# Mutating a nanobody against an NADPH-dependent oxidoreductase

The target is an NADPH-dependent oxidoreductase from Pseudomonadota: MPAAQAASNDVVRNLLGHRSVRAYLPRAVPDEVLVAAIAAAQSASTSSNLQAWSVVTVTDPLRKARLAALAGKQRHVEEAPLFLAWVLDLSRLRRAGESKREATDGLDYLESFVVGAVDTTLAAQNAAVAFESFGLGLVFIGGMRNRPEAVARELGLPQSSMVLFGMCVGYPDPDQLPAIKPRLPQAVVLHREQYNVAAERGAVDTYDRCVFDYLRERGDAGGTWTDVAVERVRGPEALSGRDRLRDALSGLAFKLL

The starting nanobody, numbered sequentially, is: QVQLQESGGGSVQAGGSLKLSCAASGRIYSIYSFGWFRQAPGQDREFVATIPRSGYTDYADSVKGRFTISRDNAKNTGYLQMNSLKPEDTAVYYCAAAAVDFDDDDDEDNYWGQGTQVTVSS

In silico complex, binder last:
Amino acid sequence: MPAAQAASNDVVRNLLGHRSVRAYLPRAVPDEVLVAAIAAAQSASTSSNLQAWSVVTVTDPLRKARLAALAGKQRHVEEAPLFLAWVLDLSRLRRAGESKREATDGLDYLESFVVGAVDTTLAAQNAAVAFESFGLGLVFIGGMRNRPEAVARELGLPQSSMVLFGMCVGYPDPDQLPAIKPRLPQAVVLHREQYNVAAERGAVDTYDRCVFDYLRERGDAGGTWTDVAVERVRGPEALSGRDRLRDALSGLAFKLL
Amino acid sequence: QVQLQESGGGSVQAGGSLKLSCAASGRIYSIYSFGWFRQAPGQDREFVATIPRSGYTDYADSVKGRFTISRDNAKNTGYLQMNSLKPEDTAVYYCAAAAVDFDDDDDEDNYWGQGTQVTVSS
Repeated sequence: MPAAQAASNDVVRNLLGHRSVRAYLPRAVPDEVLVAAIAAAQSASTSSNLQAWSVVTVTDPLRKARLAALAGKQRHVEEAPLFLAWVLDLSRLRRAGESKREATDGLDYLESFVVGAVDTTLAAQNAAVAFESFGLGLVFIGGMRNRPEAVARELGLPQSSMVLFGMCVGYPDPDQLPAIKPRLPQAVVLHREQYNVAAERGAVDTYDRCVFDYLRERGDAGGTWTDVAVERVRGPEALSGRDRLRDALSGLAFKLL
Repeated sequence: QVQLQESGGGSVQAGGSLKLSCAASGRIYSIYSFGWFRQAPGQDREFVATIPRSGYTDYADSVKGRFTISRDNAKNTGYLQMNSLKPEDTAVYYCAAAAVDFDDDDDEDNYWGQGTQVTVSS
């Protein structure tokens, strides 16, 4: 485990135990756990109290199957007992302005999209911690951005909203529990006073060896963090259609001025 | 879906050489790592060699100096040159590949071939 051994409590231990769970028991997620996780999401920090997010729950198997197909046919999207679509939602603010006959032109600016993305992410991560504290497992699904207009239609989303990512939730299958992945050394990500690029010298190479050994121990083909990271961002082919995201967002009434 | 096909297996006398190939096909954006594993009867599958795109090549101690892994990125093909073969190298050899072809944010995509038999006679 990394440097967190210097300070700990039950919350930190829960956070450090995160792993992306993609195999679930068929057991349903209790509604009281869902309600608690959404209350946790609503307690997240939000810019100017704007609360620029919404969430759609999906348990219907046919809808999960259609969403799975849109996300690159990811089996765990179909198999999870609970799927959450986390919505970047500027539409409620637009409706609030309309009801008061006030302009909301600020929502057409990139700043408002950034606010919505941050708000949605903070809410979802609070819910994730809450789910995990109840013994549930989860994984985030970026594939909801592959064809965001089709996802919006499937879920009946209003204009000025989009599913930013999904979340599969369920009780982990103990026979398929993933290991906790190693992370970058803190010196690479934590900078004191000013950003120091030199602090990563050699540390990334050390991390690449750590990841390589981790993957070999698990019986994978191997590879390093650098291999995966560079390949993921090498060009538009690795983006699964998200290279066209700006155009799709325009079609959902995000002008991004 | 990525599919892997091994070839080049067969029988050889001790001290001989074989070259295995692993051709990747299907819907491939990129293969960032090829690996070779082997399984003798009654034993667990064991690591043999790996070649990531960035050159962090590694070998099992038992094959160092005798085996050489390589890759041809244009052909999406990995290779294992096996020299100075010994009877204990007898096994089914499996190719594995790590590739980008899905949109899972936290991805551990690892694909396997069906295996090719290598038999080394004393």

All structures and binding effects here are model predictions, and experiments might show something different.

## Trial 1: Ala96 to Gly, Asp103 to Gln

These CDR3 mutations are predicted to impair binding, so the starting design remains the baseline. Gln103 reaches target Gly72, but Gly96 lacks the methyl that rested against target Ala221. CDR2 also loses hydrogen bonds to target Ala221 and Asp227.

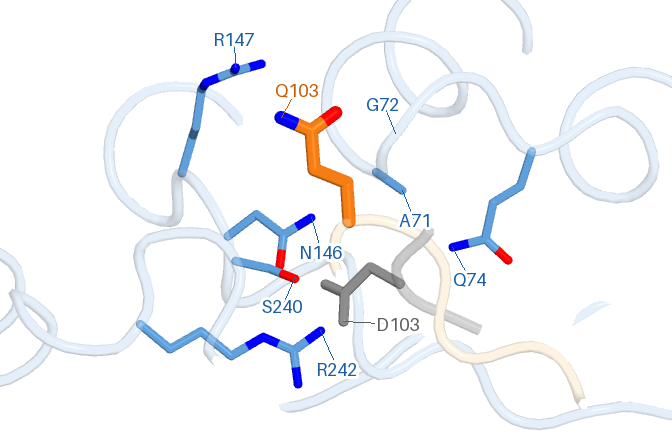
Asp103 to Gln near target Gly72 and Gln74, with the old side chain gray, the new one orange and target residues blue. Each close-up shows one of several predicted models, with close polar atoms joined by dashes; a bond that most other predictions lack is treated as absent in the text.

## Trial 2: Ser33 to Asp, Tyr56 to Asn

Changing CDR1 and CDR2 this way is predicted to impair binding severely, and no reliable complex emerges. Ser33 hydrogen-bonds to the target backbone at Ala221 and Gly222, where a carboxylate may fit poorly. Asparagine probably cannot replace Tyr56's ring against target Arg209, Phe212 and Thr224.

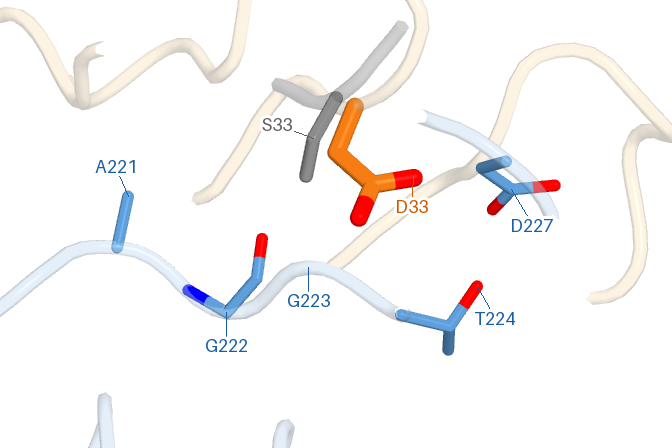
Ser33 to Asp beside target Ala221 and Gly222.

## Trial 3: Ser54 to Lys, Tyr56 to Met

This CDR2 pair is predicted to impair binding. Despite its complementary charge, Lys54 only grazes target Asp227, giving up serine's hydrogen bonds. Flexible Met56 finds no lasting hold on the surface tyrosine covered.

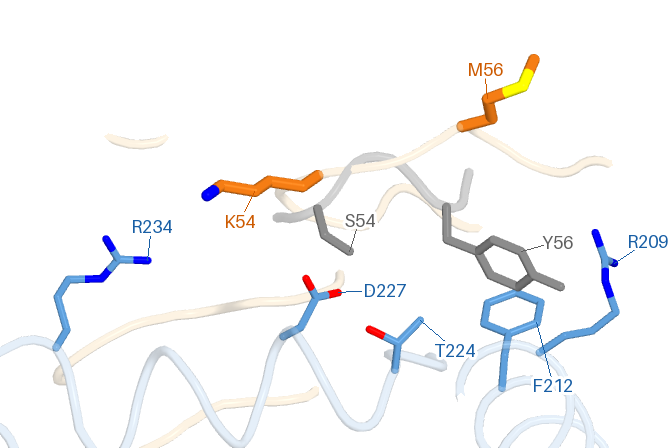
Ser54 to Lys and Tyr56 to Met near target Phe212 and Asp227.

## Trial 4: Ser54 to Tyr, Asp106 to Leu

Together these are predicted to impair binding sharply, leaving no dependable pose. In CDR3, Asp106 only brushes target Arg22, so I suspect the bulky ring disrupts Ser54's bonding to target Asp227, though the pair cannot be separated.

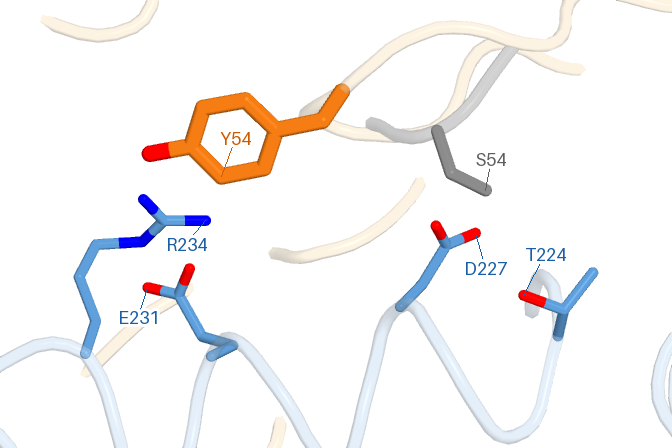
Ser54 to Tyr near target Asp227 and Glu231.

## Trial 5: Val100 to Asn, Asp105 to Thr

The model predicts that these CDR3 mutations impair binding. Asn100 loses valine's contact with target Glu231. Thr105 hydrogen-bonds to target Arg232, Ala238 and Ser240, apparently a poor trade for aspartate's salt bridge to target Arg242 and its bond to the Gly142 backbone.

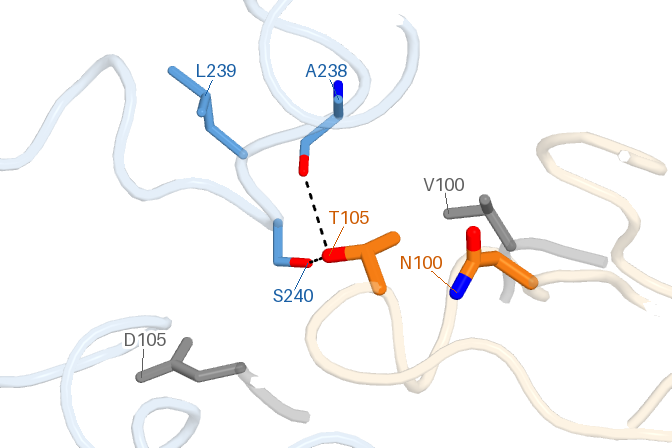
Val100 to Asn and Asp105 to Thr, with target Ala238 and Ser240 drawn and the old binder laid onto the new pose.

## Trial 6: Tyr32 to Lys, Ala96 to Met

This combination is predicted to impair binding greatly, with no trustworthy pose. Lysine removes the CDR1 ring lying against target Asp227, Val228 and Glu231, while methionine may crowd target Ala221. Either could be responsible.

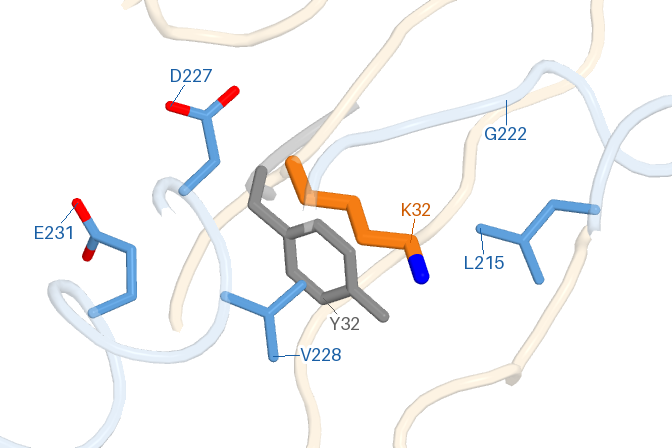
Tyr32 to Lys near target Asp227, Val228 and Glu231.

## Trial 7: Asp58 to Asn, Glu108 to Ala

Removing these charges is predicted to impair binding. In CDR2, Asn58 still touches target Phe212 and hydrogen-bonds to target Arg209, but forfeits the salt bridge to target Arg216. In CDR3, Ala108 releases target Lys181, which the binder's Asp107 picks up.

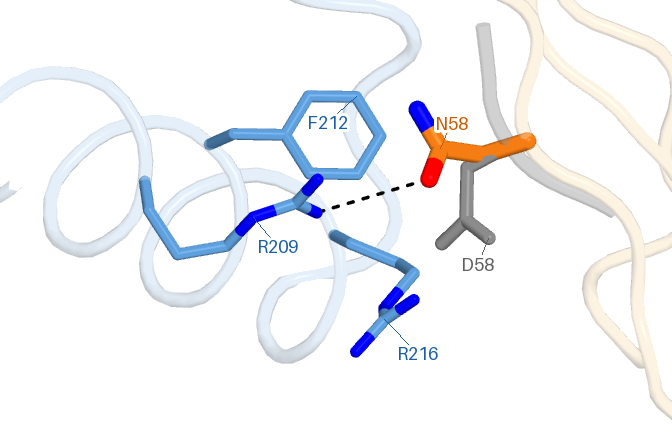
Asp58 to Asn near target Arg209, Phe212 and Arg216.

## Trial 8: Tyr32 to Phe, Gly35 to Asn

These CDR1 mutations are predicted to impair binding, and the pose is too uncertain to interpret. Phenylalanine drops only a hydroxyl, whereas asparagine adds bulk near target Ala221, so crowding is one possibility.

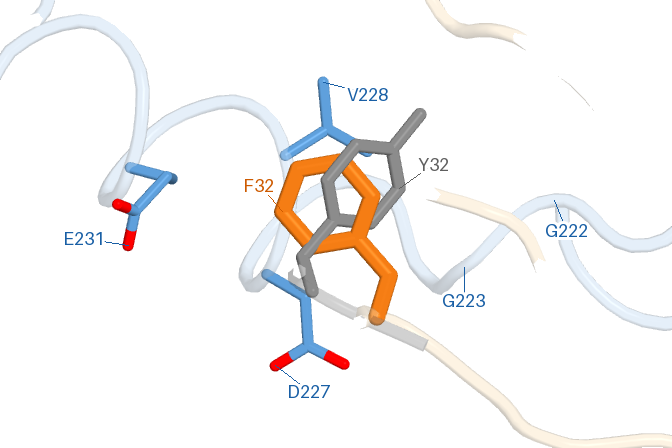
Tyr32 to Phe near target Gly223 and Val228.

## Trial 9: Asp103 to His, Asp106 to Asn

Replacing these CDR3 aspartates is predicted to impair binding. Old and new side chains alike make only glancing contacts, which explain little. Losing negative charge near target Arg232 and Arg22 may matter.

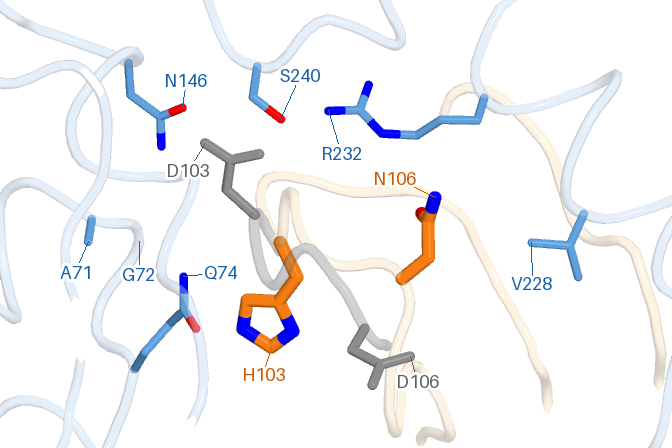
Asp103 to His and Asp106 to Asn near target Gly72, Arg232 and Ser240.

## Trial 10: Tyr29 to Asn, Ser30 to Gln

This CDR1 pair is predicted to leave binding essentially unchanged and is not kept. Tyr29's contact with target Glu237 and Ser30's hydrogen bond to target Glu231 disappear. Gains elsewhere, including a bond from binder Tyr56 to target Arg209, may compensate.

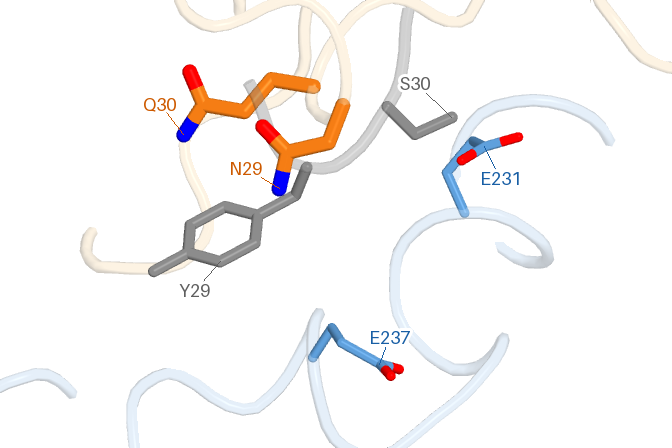
Tyr29 to Asn and Ser30 to Gln near target Glu231 and Glu237.

## Trial 11: Ser30 to Thr, Ser33 to Gly

Here the CDR1 changes are predicted to impair binding. Thr30 touches target Glu231 without hydrogen-bonding, and Gly33 has no hydroxyl for the target backbone at Ala221 and Gly222. Binder Tyr32 and Ser54 also loosen their hold on target Asp227.

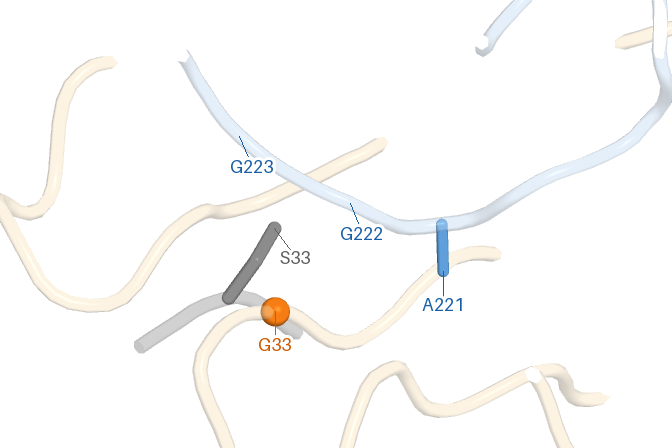
Ser33 to Gly beside target Ala221 and Gly222.

## Trial 12: Pro52 to Leu, Ser54 to Thr

Enlarging these CDR2 residues is predicted to impair binding. Leu52 only skims target Phe212 and its surroundings. Thr54 keeps a hydroxyl yet loses the hydrogen bonds to target Asp227, suggesting that exact geometry matters.

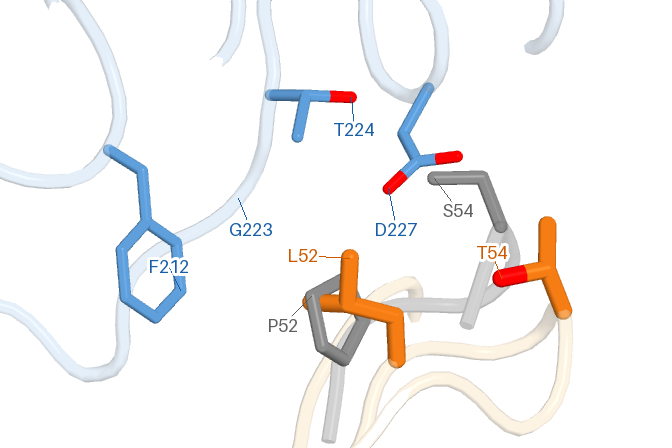
Pro52 to Leu and Ser54 to Thr near target Phe212 and Asp227.

## Trial 13: Ser33 to Gln, Asp105 to His

These mutations are predicted to impair binding drastically, yielding no convincing complex. Glutamine is probably too long for serine's place against the target backbone, and histidine cannot reproduce Asp105's salt bridge to target Arg242.

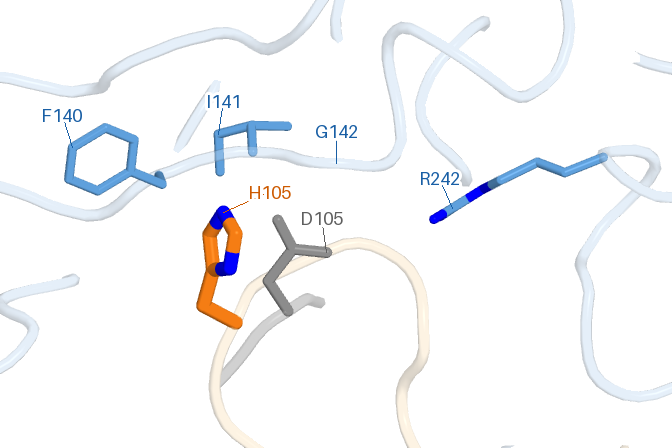
Asp105 to His near target Gly142 and Arg242.

## Trial 14: Ser30 to Gly, Asp101 to Asn

This pair is predicted to improve binding and becomes the baseline. In CDR1, Gly30 hydrogen-bonds to target Glu231 through its backbone, while CDR3 position 101 has no lasting contact before or after. Binder Arg53, Tyr56 and Val100 gain contacts with target Arg234, Arg209 and Val228, respectively, so the benefit may be indirect.

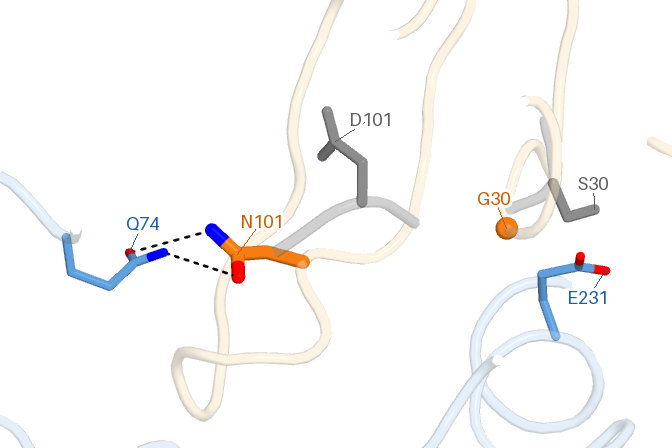
Ser30 to Gly and Asp101 to Asn, with target Gln74 and Glu231.

## Trial 15: Glu108 to Asn, Asn110 to Leu

These CDR3 mutations are predicted to improve binding, and both join the baseline. The contacts do not explain why. Glu108's salt bridges to target Lys181 and Arg218 vanish, as do Asn110's hydrogen bonds to target Asp220 and Ala221, and the replacements touch the target only lightly.

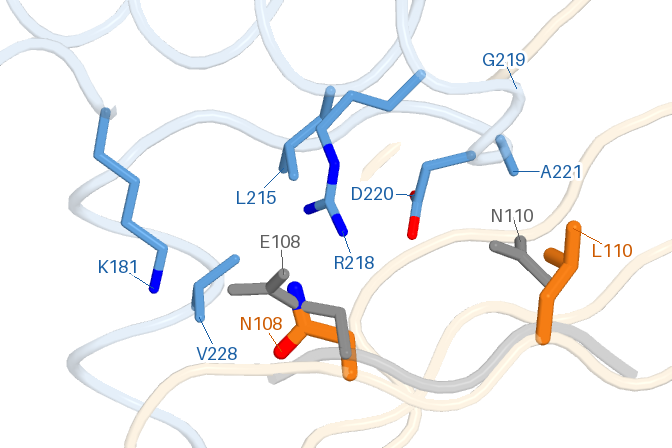
Glu108 to Asn and Asn110 to Leu near target Lys181, Arg218 and Asp220.

## Trial 16: Tyr32 to Phe, Ser54 to Ala

Deleting these hydroxyls is predicted to impair binding. Phe32 preserves the ring contacts but loses the hydrogen bond that tyrosine makes to target Asp220 in this baseline. Ala54 holds target Asp227 through its backbone alone. Either loss could account for the result.

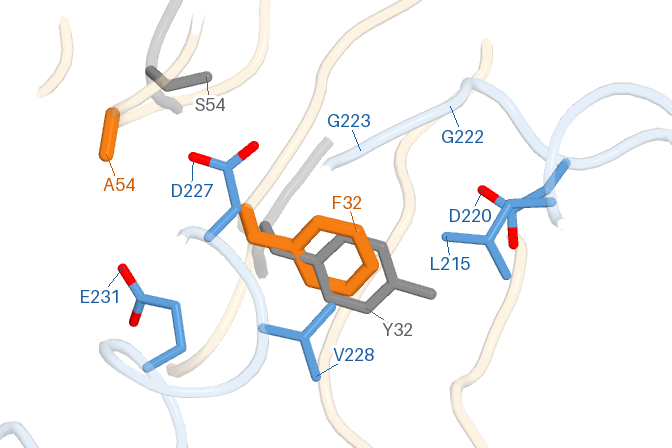
Tyr32 to Phe and Ser54 to Ala near target Asp220 and Asp227.

## Trial 17: Tyr29 to Ser, Pro52 to Thr

Introducing these small polar residues is predicted to improve binding, and both are kept. In CDR1, Ser29 trades ring contacts for a hydrogen bond to target Glu237. In CDR2, Thr52 stays against target Phe212 and adds a hydrogen bond to target Asp227. Each plausibly helps by offering a hydroxyl to a carboxylate.

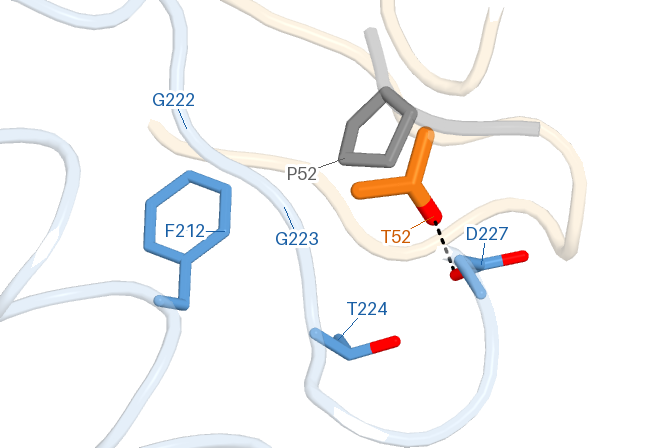
Pro52 to Thr near target Phe212 and Asp227.

## The resulting design

The best design carries the mutations from trials 14, 15 and 17. It has a confidently modelled interface and is predicted to bind far better than the start.

Its sequence is: QVQLQESGGGSVQAGGSLKLSCAASGRISGIYSFGWFRQAPGQDREFVATITRSGYTDYADSVKGRFTISRDNAKNTGYLQMNSLKPEDTAVYYCAAAAVNFDDDDDNDLYWGQGTQVTVSS

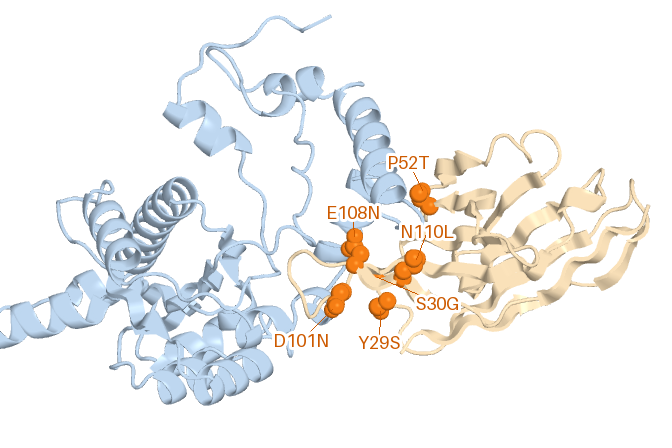
The whole complex, with the target pale blue, the binder pale orange and side chains that differ from the start as orange spheres.

## What this target wants

Because mutations came in pairs, individual preferences are inferences. The predictions favor small hydroxyl side chains at binder Ser33, facing the target backbone at Gly222, and at Thr52 and Ser54, facing target Asp227. They also favor Tyr32 against target Asp220 and Val228, and Tyr56 against target Arg209 and Phe212.

In CDR3, the predictions favor keeping Asp105 for target Arg242, alongside Asp103, Asp106 and nonpolar Val100. Not every acid is needed, since positions 101 and 108 accept asparagine. Binder positions 29 and 30 are also tolerant, with serine and glycine in the best design.

Avoid enlarging binder positions 33, 35, 54 or 96, replacing Tyr32 or Tyr56, or removing the charge at 105. Every trial that did so is predicted to impair binding.